# An antibody Fv against the repressor RstR

The starting design is an antibody Fv that straddles a helix and the adjoining loop of RstR, a transcriptional repressor from the cryptic phage CTXphi. All structures and changes in binding described here are computed, and none has been measured.

Target: MFSSKIRDLRVERDLNQEEVANGIGVGKNTYLAYEKGTQSPKLETVEKLAKFYGVPIAELVSDSETNIDEKLKSKIRMIESLDEPEKESLFILMEALLMRSKSREIQKEFR

Starting design: VH: QVQLQQPGTDLVKPGASVKLSCKASGYTFTDYPMHWVKQRPGQGLEWIGNINPLKGIVNQNEKFKNKATLTVDKSSSTAYMHLSSLTSEDSAVYYCAIKRNLVKYWGQGTTLTVSS VL: DIVMTQSQKFMSTSVGDRVSVTCKASQNVYKQLAWYQQKPGQSPKALIYSATNRASGVPDRFTGSGSGTDFTLTISDVQSEDLTEYFCEQLDDSPKTFGGGTKLEIK

Here is the predicted structure of the unmutated complex.
């Protein structure tokens, strides 16, 4: 869970909630809502958290840190190094694959 | 092996000041905040605060803001706690500790006795 | 400040028994709780971190459980060396706070 992961990272670094909130430019109550899971941050805020903690974004957005194999994590880091035209081409392909996957899921539901 | 070495005892008079030391070895000193904890007989453990050795940032229990000052010397990997205006209430065992991989490692403690 | 309460200051037990030490937080601390053992004249030794995980070298007879506000340290098959004092600590926010301690004594 994102909320428990950002809490664990804070506690491991011996930071209080106000310190993290200040470090990413949000109010203490807003940051507390992220840790409680009652409010979801925008991607920009997730990026600020990753930079503040000194970890890759992939570490924060994994629902199951133990379930993401290192090969997938490595590929996410490679994507971050692409320029904008390269990223756009990748996202078009990803959209096509996701549409295909969703179509298979709908077919399973009708069975 | 994480090791936190503290002097065993110190005896001081009321009204004086003391500087307690905690020498770290077996890990990268600047990677982990140093914590200080007070233990009086029968009163349990009280967190005094911590200091980030890399940036010098201090988080301190409000209860101790006018009593304790936390500093570090990076070149000797040593953390210090200065206690001022000592009274009998300051007689305690003082521990330094770090948290590494979510586990706290404790020094042996310094027994401070404030006696007239 | 988050108050940590260990309601039993003393508990009587026998070697070979199962005993549970409790710790209650005044507000949700999630799983940000540690358990320590302290023998007379020694510094605290970490037993449990993150409420349920044993620290390295801690025997399997020590089990941590709970989350939120209610936490338990269970010692199965109590050994004579376990007849000492146990503290909890919450690490969710500053100031870090400790329970008052529970001393296990021979019955």

Binder residues carry HC or LC, for heavy or light chain, and are numbered sequentially along each chain. Residues without a prefix belong to the target.

The heavy chain surrounds D14 in the loop. HC P33 rests against it, HC H35 donates a hydrogen bond, and HC K99 forms a salt bridge while also bonding to the V11 backbone. HC L102 lies against E12, and HC N59 hydrogen-bonds to E19. Along the helix, LC Y30 covers R7, LC Q32 touches R7 and V11 and bonds to D8, and LC D92 pairs with R10 but sits near the like charge of E35.

Each mutant is compared with the parent sequence, the best design up to that point. Ranking higher means better predicted binding.

## CDR-H3 and the light-chain loops

HC N101->I + LC D93->E ranks far lower than the starting design. HC N101 has no lasting hold on the target, and LC D93 only grazes N16, Q17 and K28. The mutant cannot be placed reliably, and these sparse contacts do not explain the loss.

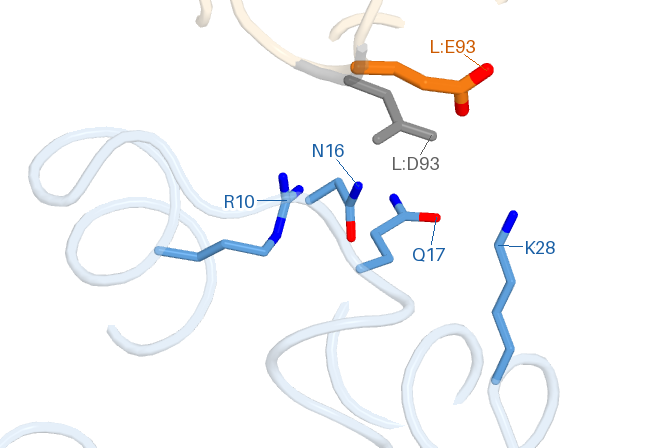
LC D93->E overlaid on the parent's pose near R10, N16, Q17 and K28, with the old side chain gray, the new one orange and target residues blue. Dashes in these pictures mark polar contacts in a single prediction; the text follows the consensus of the predictions, so the two can differ.

LC Y30->N + LC L91->M ranks lower. In the parent, the LC Y30 ring lies against R7, while LC L91 just brushes V11. Aromatic rings make good partners for arginine, so losing one may matter, although the mutant's placement is too uncertain to tell.

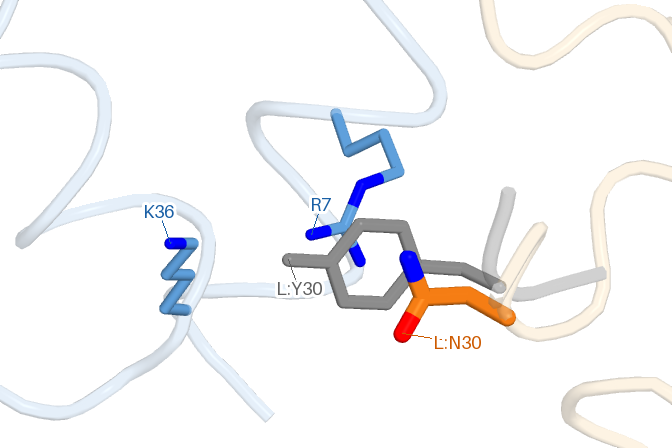
LC Y30->N beside R7 and K36.

## CDR-H2 and its surroundings

With HC I57->P + HC N59->L, the design ranks lower and has no dependable binding geometry. Both original residues face E19, HC I57 only glancingly. Leucine cannot supply the hydrogen bond that HC N59 makes, and proline restricts the backbone, so either could contribute.

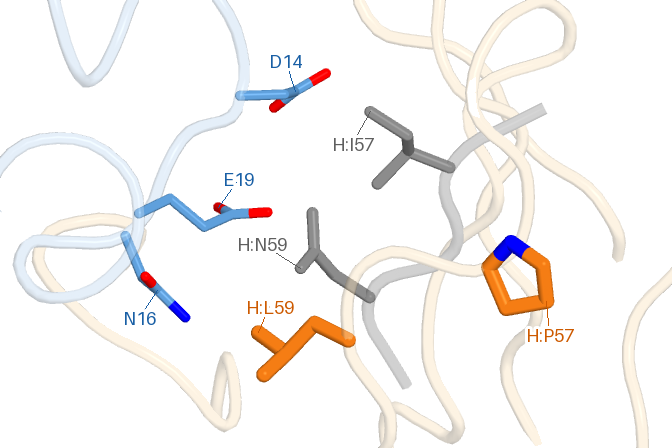
HC I57->P + HC N59->L near D14, N16 and E19.

HC N52->E + HC R100->E also ranks lower. Neither original residue makes a consistent contact, and the mutant's position is unresolved. One possibility is that the added negative charge suits a site containing E12, D14 and E19 poorly.

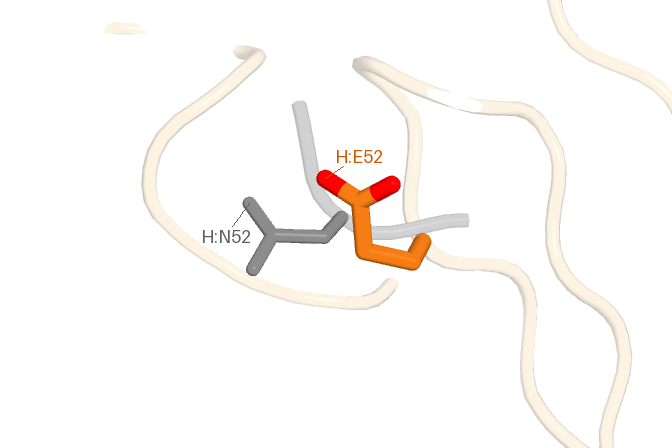
HC N52->E, with no target residue close enough to draw.

Combining HC N50->K + LC Y30->F + LC L91->K + LC S94->V gives a lower-ranking mutant. Apart from the ring against R7, the original contacts are faint: HC N50 with D14, LC L91 with V11 and LC S94 with N16. The new lysines may be hard to accommodate, but no trustworthy structure emerges to check this.

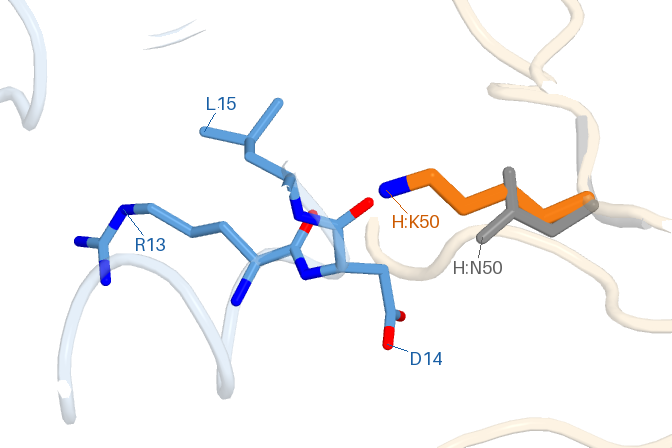
HC N50->K overlaid on the parent's pose near R13, D14 and L15.

## The heavy chain around D14

HC K99->R + LC Y30->S ranks far lower. Arginine keeps the charge that pairs with D14 but has a bulkier tip, and serine removes the ring covering R7. Two contact points change at once and the complex is poorly defined, so their effects cannot be separated.

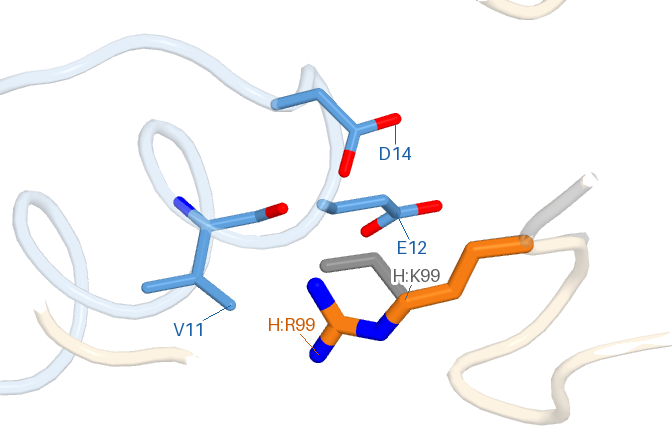
HC K99->R overlaid on the parent's pose near V11, E12 and D14.

HC P33->K + HC K99->L ranks far higher and becomes the parent sequence. Where proline simply rested against D14, HC K33 keeps that contact, hydrogen-bonds to the D14 backbone and forms a salt bridge with E19. HC L99 gives up the old salt bridge and the bond to V11 but still lies against D14, and HC L102 now touches V11 as well.

In effect, the positive charge moves from CDR-H3 to CDR-H1. The gain plausibly comes from one lysine engaging both D14 and E19 while leucine provides nonpolar packing, though the result belongs to the pair.

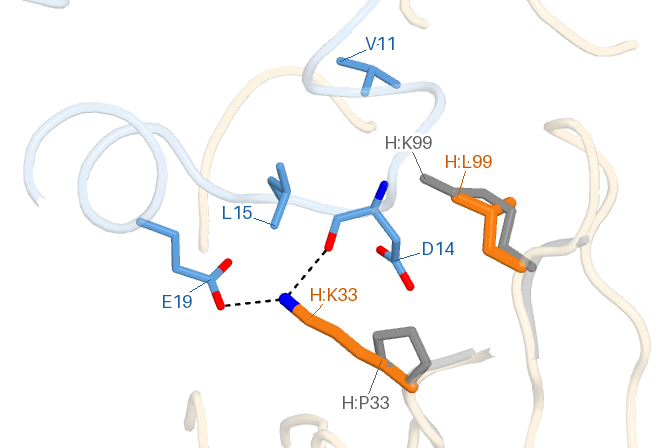
HC P33->K + HC K99->L among V11, D14, L15 and E19, with the old binder overlaid on the new pose.

## The flanks at R7 and N16

LC Q32->H + LC S94->E ranks higher, and both replacements are carried forward. In this parent, LC Q32 bonds to D8 and touches V11. Histidine does both and also lays its ring against R7. Glutamate reaches farther than serine, turning a faint contact with N16 into packing and a hydrogen bond. LC D92 also no longer sits close to E35. Any of these changes could help.

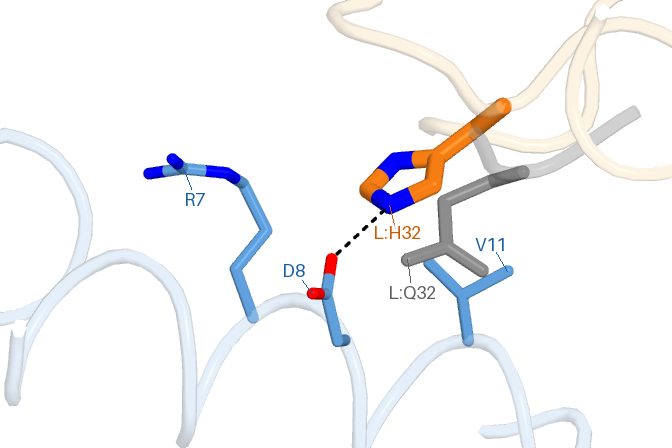
LC Q32->H against R7, D8 and V11.

The mutant HC K33->I + HC N59->T + LC Y30->G + LC E94->R ranks far lower. It removes the lysine linking D14 and E19, shortens the residue that now bonds to both N16 and E19, strips the ring from R7 and reverses the charge beside N16. No reliable complex is predicted, probably because so many contacts are disturbed together.

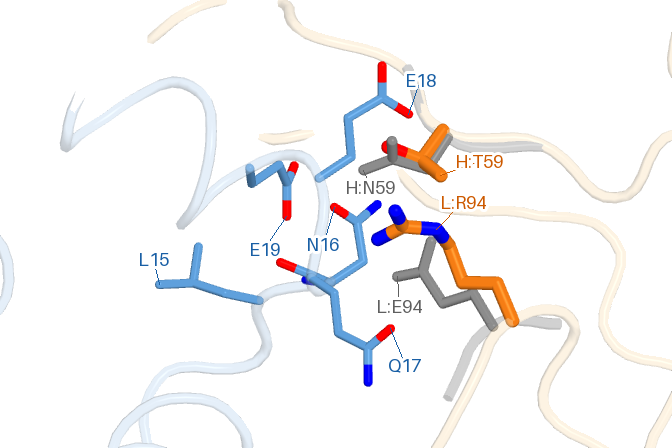
LC E94->R + HC N59->T overlaid on the parent's pose near L15, N16, Q17, E18 and E19.

HC N59->Y + LC Y30->W + LC K31->Y + LC E94->Y likewise ranks far lower. The binder shifts, although HC Y59 still touches N16 and E19, LC W30 touches R7, and LC Y94 touches N16. The hydrogen bonds from HC 59 and LC 94 disappear, as does a salt bridge between LC K31 and D8. Aromatic bulk appears to be a poor substitute for these polar pairings.

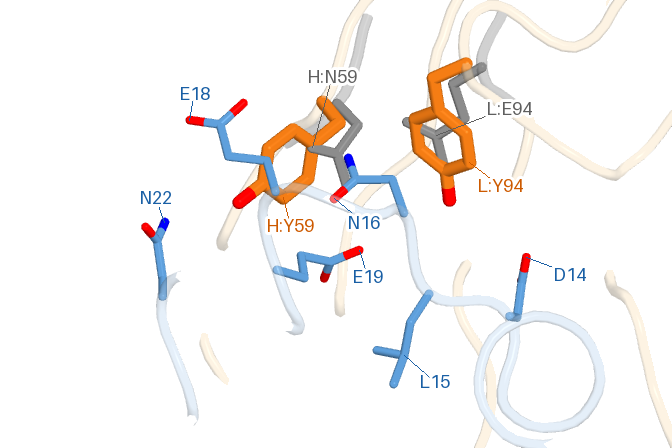
HC N59->Y + LC E94->Y near D14, L15, N16, E18, E19 and N22.

## The stretch from V11 to E19

HC K33->R + HC L102->R ranks lower. HC R33 reproduces the lysine's interactions with D14 and E19, whereas HC R102 keeps the contact with E12 but loses the one with V11. That lost nonpolar packing is the visible difference, although either arginine may carry a cost.

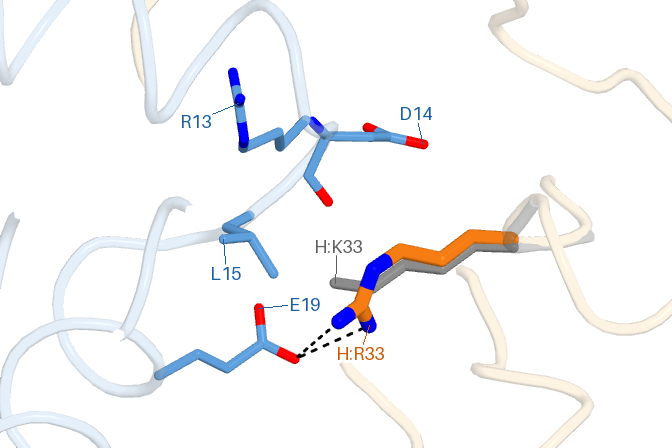
HC K33->R near R13, D14, L15 and E19.

HC K33->E + HC L99->S + HC R100->K + LC Y30->F ranks far lower. HC E33 puts a negative charge beside E19 in place of a salt bridge, the likeliest cause. The binder shifts, HC N59 loses both hydrogen bonds, and HC L102 leaves V11.

HC S99 still touches D14 and LC F30 still covers R7, while HC 100 loses only a marginal contact with S81. New packing by HC H35 on D14 and HC N59 on N16, plus a bond from LC D93 to Q17, evidently fails to compensate.

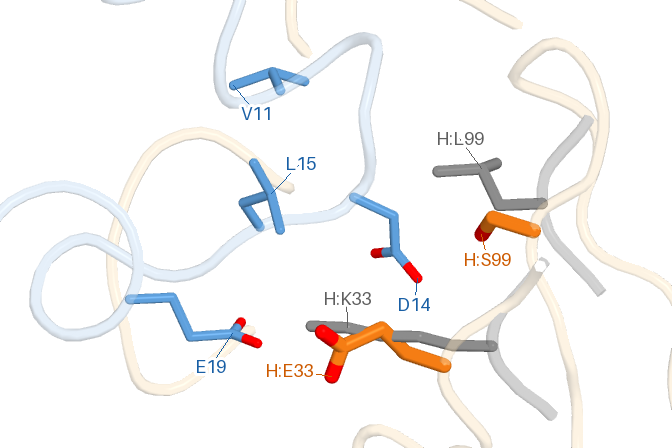
HC K33->E + HC L99->S near V11, D14, L15 and E19.

With HC L99->G + LC H32->F, the design ranks lower. Glycine has no side chain to set against D14. Phenylalanine lies against R7, D8 and V11 but cannot make histidine's hydrogen bond to D8. Each replacement removes an interaction, and both may contribute.

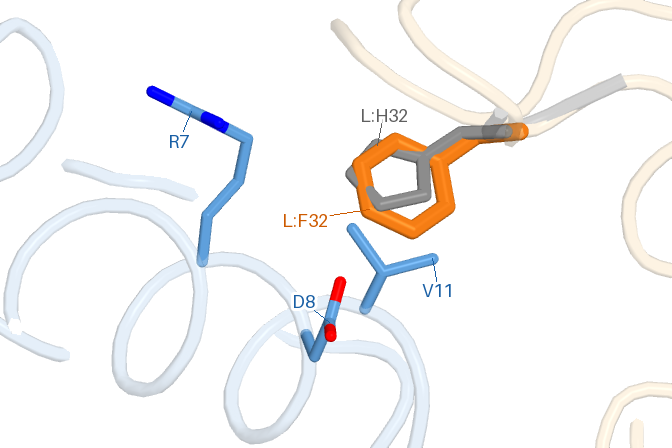
LC H32->F against R7, D8 and V11.

HC L99->K + HC L102->H ranks about level with the parent, which is retained. The restored lysine touches D14 and regains its bond to the V11 backbone, though not its salt bridge. HC H102 keeps E12 but loses V11, so gain and loss may cancel. Since lysine is tolerated at HC 99 here, the earlier large gain probably owes much to HC K33.

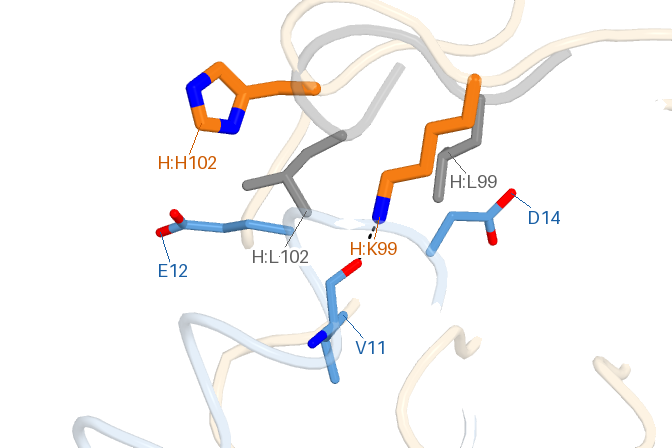
HC L99->K + HC L102->H near V11, E12 and D14.

## The light-chain rim and nearby heavy-chain loops

LC K31->N + LC D93->L leaves the ranking essentially unchanged and is not kept. Asparagine reduces the salt bridge with D8 to a passing contact, while leucine settles against Q17, which aspartate only skimmed. The new packing may offset the lost charge pair.

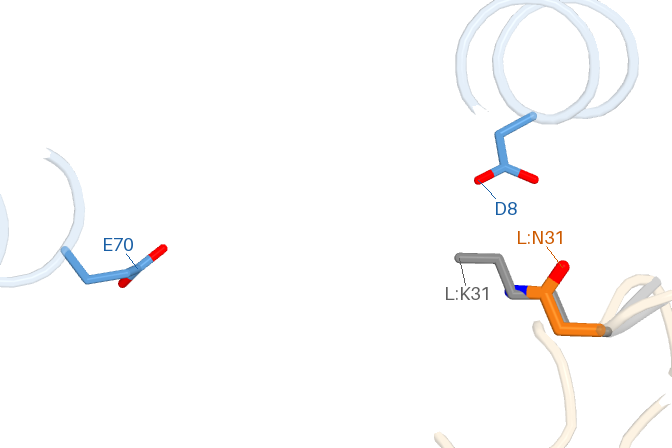
LC K31->N near D8 and E70.

HC K55->N + HC I57->L + LC D92->L + LC D93->L ranks higher and becomes the parent sequence. Neither heavy-chain position holds a consistent contact before or after. LC D92 had already lost its salt bridge with R10, leaving a backbone hydrogen bond that leucine preserves while adding packing against R7. LC L93 lies against Q17, and LC H32 gains packing with D8.

The leucines probably help by covering the carbon-rich parts of R7 and Q17 while removing two acidic groups, though no single replacement is isolated.

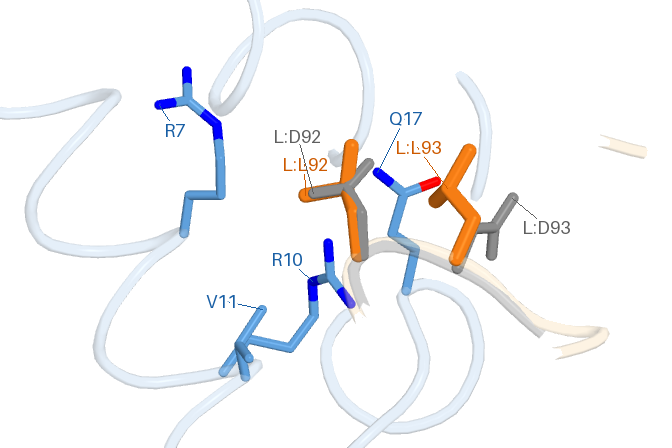
LC D92->L + LC D93->L among R7, R10, V11 and Q17.

HC L99->I + LC E94->D ranks about the same and is not adopted. Isoleucine makes only slight contact with D14, and the shorter aspartate keeps the hydrogen bond to N16 but loses the packing. Some loss of packing seems tolerable here.

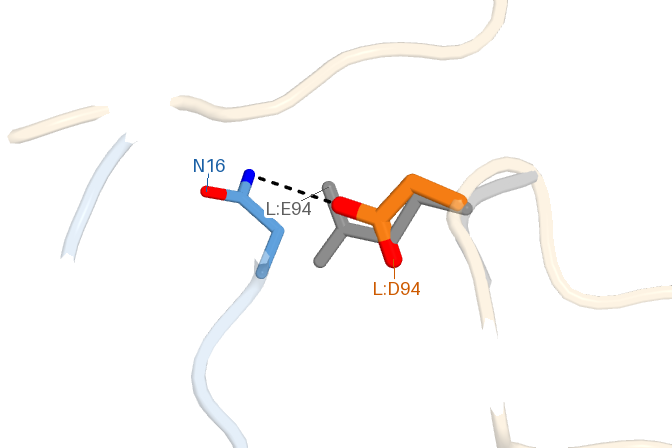
LC E94->D beside N16.

## What the RstR surface asks of a binder

The best design carries HC P33->K + HC K55->N + HC I57->L + HC K99->L + LC Q32->H + LC D92->L + LC D93->L + LC S94->E. It ranks far higher than the start, and its interface is predicted with confidence.

Final design: VH: QVQLQQPGTDLVKPGASVKLSCKASGYTFTDYKMHWVKQRPGQGLEWIGNINPLNGLVNQNEKFKNKATLTVDKSSSTAYMHLSSLTSEDSAVYYCAILRNLVKYWGQGTTLTVSS VL: DIVMTQSQKFMSTSVGDRVSVTCKASQNVYKHLAWYQQKPGQSPKALIYSATNRASGVPDRFTGSGSGTDFTLTISDVQSEDLTEYFCEQLLLEPKTFGGGTKLEIK

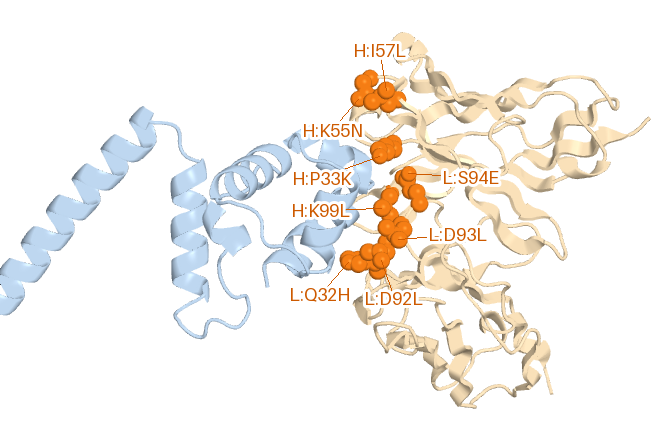
The whole final complex, with the target pale blue, the binder pale orange and side chains that differ from the start as orange spheres.

Around D14, N16 and E19, the predictions favor a well-placed positive charge supported by hydrogen bonds. Lysine at HC 33 links the D14 backbone to E19, HC H35 bonds to D14, and HC N59 bonds to N16 and E19. Glutamate or aspartate at LC 94 accepts a bond from N16. HC 99 appears to need a substantial side chain, with leucine, isoleucine and lysine each tolerated in the combinations tried.

Along the helices, they favor packing with a few polar anchors: tyrosine at LC 30 against R7, lysine at LC 31 paired with D8, and histidine at LC 32 to both pack and hydrogen-bond. Leucines suit LC 92 against R7, LC 93 against Q17, and HC 102 against V11 and E12.

The predictions argue against an acid facing E19, large aromatics in place of the polar partners of D8, N16 and E19, and small residues at LC 30 or HC 99. Every mutant changes several residues, so these preferences are inferences from combinations.